User: The surface this binder covers takes in helices, strands and loops of a DeoR-family transcriptional regulator from Streptococcus, possibly a single domain of it.

The target is: MIVKKAAEMIDYGDIIFIDAGTTTELLLEHLDHSKLTVVTNSIHHAAKLVDKNLQTLIIGGYVKNATDASVGQLAVSQLRQLNFDKAFIGMNGIDHSFLTTPDTEEAAIKKTVMDNAQRTYVLADDSKIGQTSFVKVERLEAVTIITNRSDSILLKEIKKKTKVIEV

The starting minibinder is: MEFTKEELVKVLYALEEIAKKYQVGFIQTIGSDEDKGVYYFEIELSKENKEENNKKFLEEFKKAIEEIKKQ

Modelled complex:
């Protein structure tokens, strides 16, 4: 449901960034616009996108052992040269003020993309609400959060600071 | 070298696996020619990699591409 709602945010002809990760991998199944351009730092995502005949730009770098994401200064340098209409980013923790993730190299990628995107959608289930990871990526106000419905008091406070789409 | 879509998908999976194995950084470029239905693939390895790792990567990646083209 989160990824289906995210796909609804994509307009014909958009240039979008799609983050590495299992949640964003599910989003790929909902992409079917022939004029869409997808940028990703996940070689695994890129292979699926090419197979779907979507125009794909792959960001190189160093592939992390724990994930299939390309990271590092090579990846950041490529991303800094690009502008995105929309970005779809995973996140490990969303607290009262910040979007957070545990890995500094992945955080740098996410931050760089957010800086260059017109709109950023953070895709995270409610288990991430109230979690604080090692690295602050960005303030809540910079993104729209797409999450499942919950009775979280913290989620109510987050809604006062930024747009939250509950599915 | 020209690749079909199916060949390029296999090249990308090989790239991911072998680059992780030898811990090499890289930049790649993919081009396409819609009229011919073919793809082009280029790769540049980082100068910051250990030279031995670059050599091992190139040797194994070349073999992987040869196997892909034989299919």
């Amino acid at each position: 449901m989160i990824v289906k709602k995210a796909a609804e945010m994509i307009d014909y002809g958009d240039i979008i960034f799609i983050d590495a990760g299992t949640t964003t991998e599910l989003l790929l199944e909902h992409l079917d616009h022939s004029k869409l351009t997808v940028v990703t730092n996940s070689i695994h995502h890129a292979a699926k996108l090419v197979d779907k005949n979507l125009q794909t730009l792959i960001i190189g770098g160093y592939v992390k052992n724990a994930t299939d994401a390309s990271v590092g200064q090579l990846a950041v340098s490529q991303l800094r040269q690009l502008n995105f209409d929309k970005a779809f980013i995973g996140m490990n923790g969303i607290d009262h003020s910040f979007l957070t993730t545990p890995d500094t190299e992945e955080a740098a990628i996410k931050k760089t993309v957010m800086d260059n995107a017109q709109r950023t959608y953070v895709l995270a289930d409610d288990s991430k609400i109230g979690q604080t990871s090692f690295v602050k990526v960005e303030r809540l106000e910079a993104v729209t959060i797409i999450t499942n419905r919950s009775d979280s008091i913290l989620l109510k406070e987050i809604k006062k600071k930024t747009k939250v789409i509950e599915v | 070298m020209e690749f079909t879509k199916e060949e390029l998908v296999k090249v990308l999976y090989a790239l991911e696996e072998i680059a992780k194995k030898y811990q090499v950084g890289f930049i790649q470029t993919i081009g396409s020619d819609e009229d011919k239905g073919v793809y082009y693939f280029e790769i540049e390895l980082s100068k910051e990699n250990k030279e031995e790792n670059n050599k091992k990567f190139l040797e194994e990646f070349k073999k992987a591409i040869e196997e892909i083209k034989k299919q």

How do they meet?

Advisor: The binder's first helix lies against target I43, A47 and V50, while its first strand runs past target I58 and G61. Every structure here is computed, and every verdict on binding is a prediction rather than a measurement. Each trial makes one swap in the incumbent, the best design so far.

User: What does K to N at position 20, in the binder's first helix, do?

Advisor: It is predicted to bind worse. K20 rests on target V63 and forms a salt bridge with D68. Asparagine is shorter and uncharged, so it probably cannot replace either contact, though the variant has no reliable pose to confirm this.

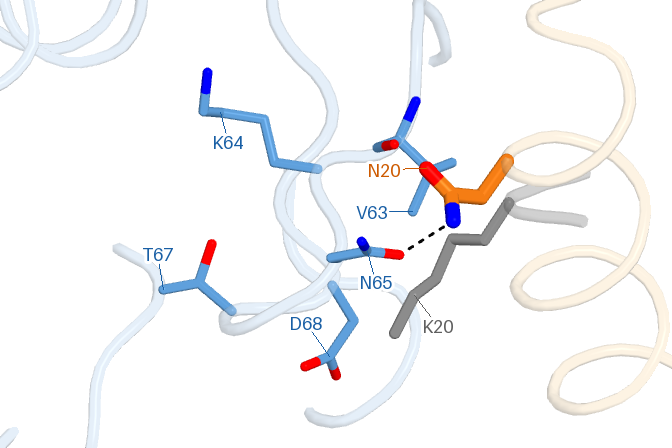
K to N at position 20 near target V63, N65 and D68, with the old side chain gray, the new one orange and target residues blue. The close-ups each come from a single predicted structure, whose polar contacts are dashed; the text goes by what most predictions agree on, which may be fewer bonds.

User: And L to E at position 8, in the same helix?

Advisor: That comes out far behind in the prediction. L8 only grazes target V50, and no dependable pose emerges with glutamate. A charge may be unwelcome beside this nonpolar spot, but so light a contact hardly explains so large a loss.

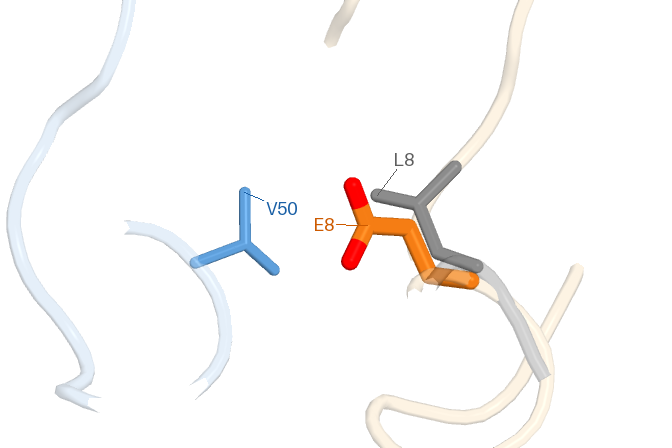
L to E at position 8, overlaid on the earlier pose, beside target V50.

User: How about F to K at position 26, in the first strand?

Advisor: The variant is predicted to bind far worse. F26 lies against target I43 and V63, and its backbone hydrogen-bonds to that of G61. Lysine leaves the placement uncertain, plausibly because a flexible, charged chain is a poor substitute for a ring among hydrophobic neighbors.

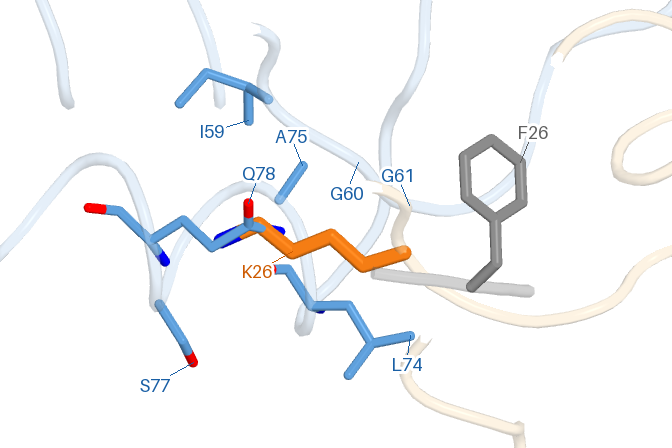
F to K at position 26, overlaid on the earlier pose, near target G60, G61 and L74.

User: Next is L to F at position 15, in the first helix.

Advisor: It comes out about level in the prediction, so the incumbent stays. Both side chains touch target I43. Binder F26 gains contact with target G61 while binder V9 loses V50, suggesting that the larger ring brings no net benefit.

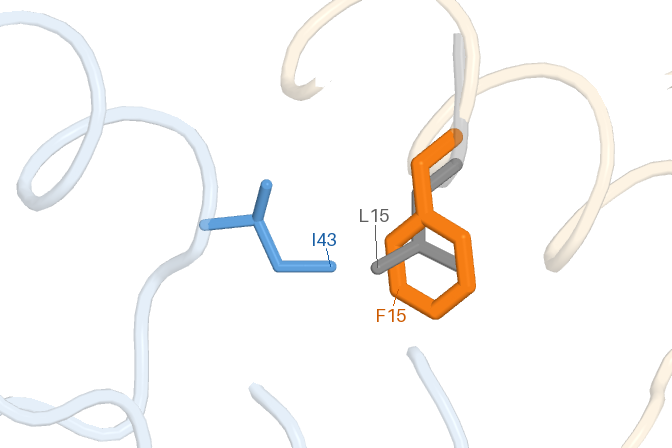
L to F at position 15, beside target I43.

User: What about V to M at position 24, in the loop before the first strand?

Advisor: Methionine is predicted to bind worse. Like valine, it only brushes target G61 and Y62. Binder Q23 gains contact with Y62, but binder E16 comes off target D68, and hydrogen bonds from binder Q28 to the I58 backbone and binder N49 to Y62 disappear. The cost seems indirect, perhaps through a disturbed loop.

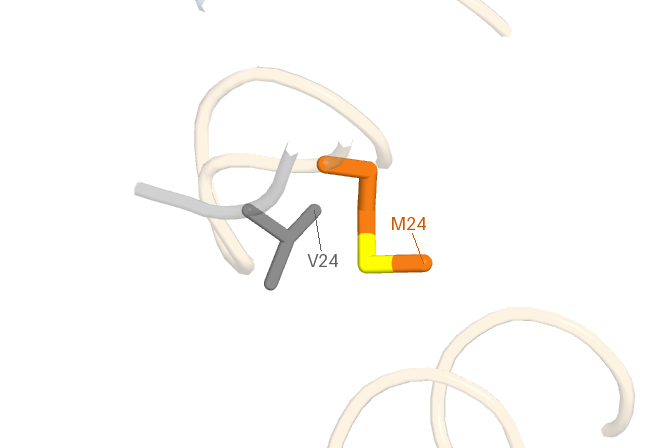
V to M at position 24, with no target residue near enough to draw.

User: Does K to Y at position 5, early in the first helix, matter?

Advisor: Yes, it falls far behind in the prediction. K5 lies against target V50 and D51 and hydrogen-bonds to N53 and the D51 backbone. A rigid, neutral ring probably cannot reproduce that polar network, and the variant finds no trustworthy pose.

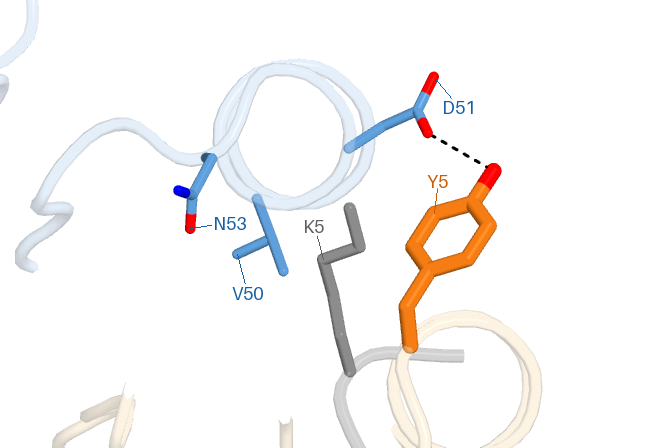
K to Y at position 5, near target V50, D51 and N53.

User: And E to V at position 16, further along that helix?

Advisor: Predicted binding is essentially unchanged. E16 touches target I43 and D68, placing like charges close together. Valine keeps both contacts without the charge, but binder E17 now sits near D68 and binder L15 loses I43, which may cancel any relief.

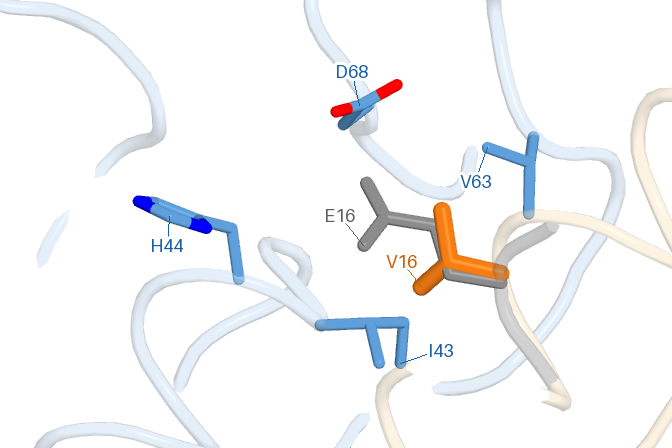
E to V at position 16, near target I43 and D68.

User: What happens with F to R at position 26?

Advisor: Arginine is predicted to bind far worse. No convincing pose remains in place of the one where F26 meets target I43 and V63. As with lysine, the likely trouble is trading a hydrophobic ring for a charge.

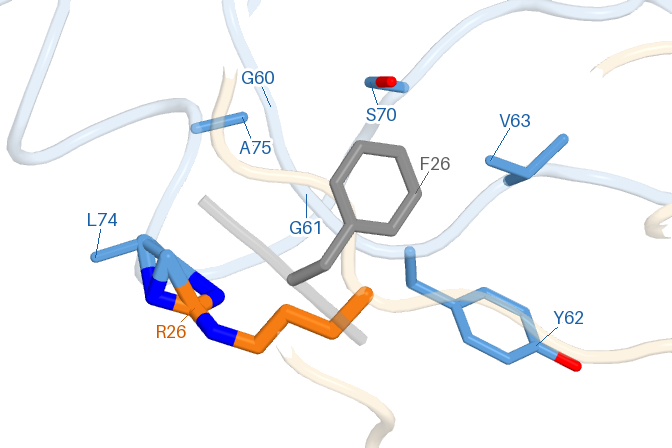
F to R at position 26, near target G61, V63 and L74.

User: How does Y to S at position 13, in the first helix, fare?

Advisor: It comes out behind in the prediction. Y13 covers target A47, and serine is probably too small to do so. The variant's pose is too uncertain to say more.

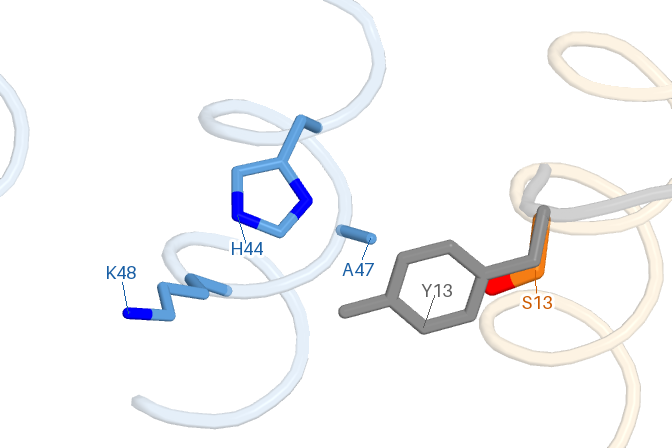
Y to S at position 13, near target H44, A47 and K48.

User: And its neighbor, L to R at position 12?

Advisor: That swap is predicted to bind far worse. L12 nestles against target A47 and I58, both nonpolar. Arginine would presumably bury a charge there without a partner, and no credible pose results.

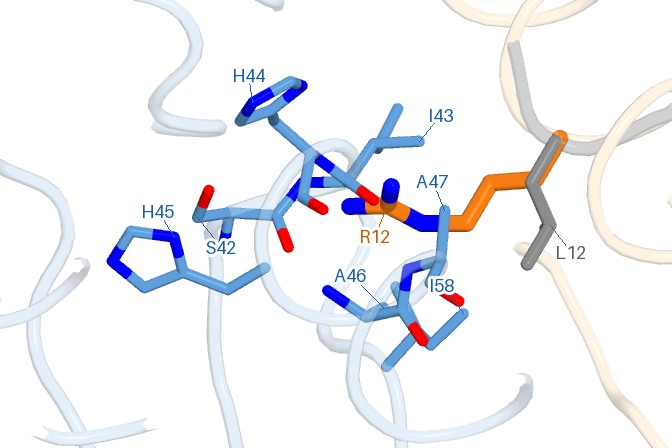
L to R at position 12, overlaid on the earlier pose, near target I43, A47 and I58.

User: What of E to R at position 16?

Advisor: This one is predicted to bind better and becomes the incumbent. R16 still touches target I43 and D68, but now forms a salt bridge with D68. Binder Y13 also gains a hydrogen bond to target H44, while binder V9 loses V50. Since valine makes no difference here, the gain likely comes from adding an opposite charge more than from removing a like one.

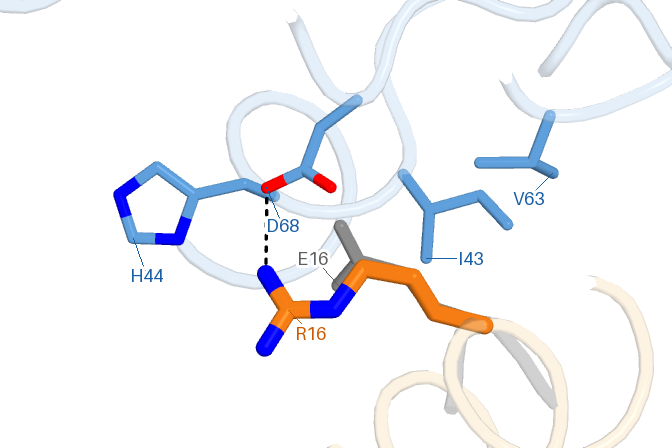
E to R at position 16, near target I43, H44 and D68.

User: With R16 in place, what does F to A at position 26 do?

Advisor: The prediction puts it far behind. In this incumbent F26 contacts target I43, G60 and V63, and with alanine the pose becomes unreliable. Alanine brings no charge, so losing the ring's bulk appears to be damaging in itself.

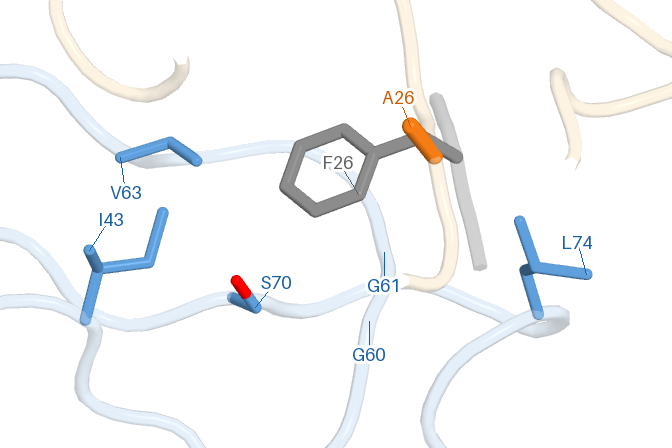
F to A at position 26, overlaid on the earlier pose, near target I43, G60 and V63.

User: And V to Y at position 24?

Advisor: Tyrosine is predicted to bind far worse, and gives no well-defined pose. V24 hardly reaches target G61 and Y62, so its contacts do not explain this. Together with methionine, the result suggests the loop tolerates larger side chains poorly.

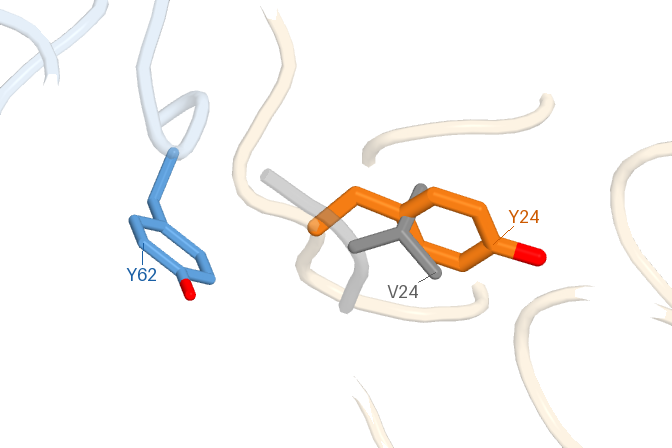
V to Y at position 24, overlaid on the earlier pose, beside target Y62.

User: What does L to F at position 15 do alongside R16?

Advisor: Here it comes out behind in the prediction. The ring still touches target I43, and binder L8 and F26 pick up V50 and G61, respectively. However, binder L12 loses I58, R16 no longer rests on D68, and K20 loses its salt bridge to D68. A swap that is neutral in one background can be costly in another, perhaps by displacing its neighbors.

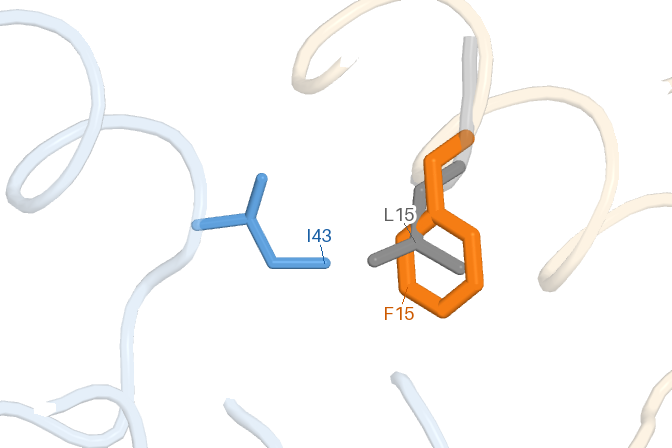
L to F at position 15 in the R16 design, beside target I43.

User: How about Q to M at position 28, in the first strand?

Advisor: It is predicted to bind far better, and takes over as the incumbent. Q28 lies against target I58. M28 keeps that contact and adds a backbone-to-backbone hydrogen bond with I58 as the pose shifts. Binder L8 and V9 settle onto target V50, and binder L12 gains A46 but leaves I58. Binder K5 gives up its hydrogen bonds to N53 and the D51 backbone. Nonpolar methionine probably suits I58 better, letting the two strands pair.

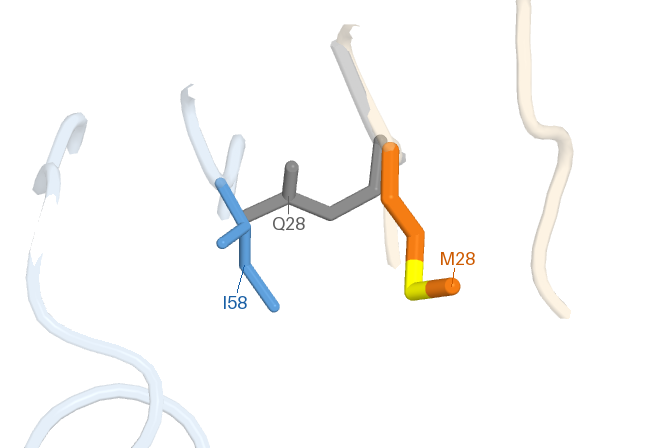
Q to M at position 28, with the old binder overlaid on the new pose, beside target I58.

User: With M28 carried forward too, what about F to Y at position 26?

Advisor: The variant is predicted to bind worse. In the shifted pose both rings rest on target G60 and both backbones pair with it, but tyrosine loses a backbone hydrogen bond to target Q78. Binder Y39 gains a hydrogen bond to the V50 backbone, while binder L15, A19 and K20 lose I43, V63 and N65, respectively. The added hydroxyl may nudge the helix away.

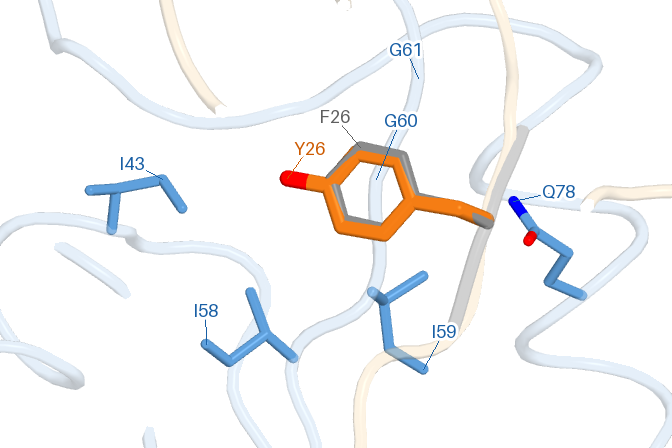
F to Y at position 26, near target I43, G60 and Q78.

User: Which design is best overall?

Advisor: The one carrying E to R at position 16 and Q to M at position 28. It is predicted to bind far better than the start, with a confidently modelled interface.

Its sequence is: MEFTKEELVKVLYALREIAKKYQVGFIMTIGSDEDKGVYYFEIELSKENKEENNKKFLEEFKKAIEEIKKQ

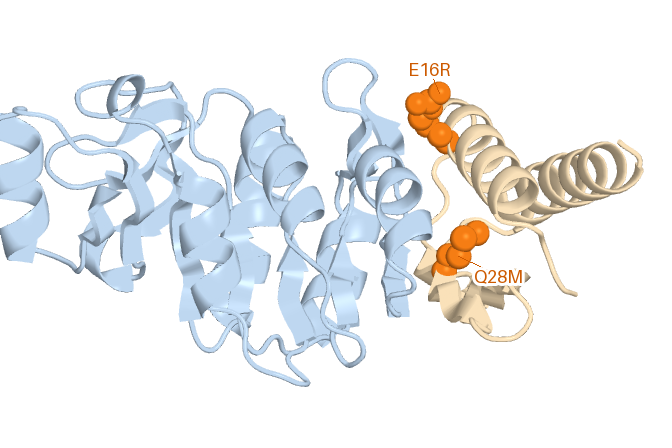
The final complex, with the target pale blue, the binder pale orange and side chains that differ from the start as orange spheres.

User: So what does this target want from a binder?

Advisor: The predictions favor a strand that pairs with the target's backbone, through binder F26, M28 and I30 against target G60, I58 and T56. They favor methionine over glutamine at 28, and phenylalanine at 26 over charged, small or hydroxyl-bearing replacements.

On the binder's helix, they favor leucines at 8, 12 and 15 and tyrosine at 13, covering target I43, A46, A47 and V50. Positive side chains suit the edges: K5 by target D51, R16 by D68, and K20 by V63 and N65. Avoid glutamate at 8, arginine at 12, shortening 13 or 20, and extra bulk at 15 or 24.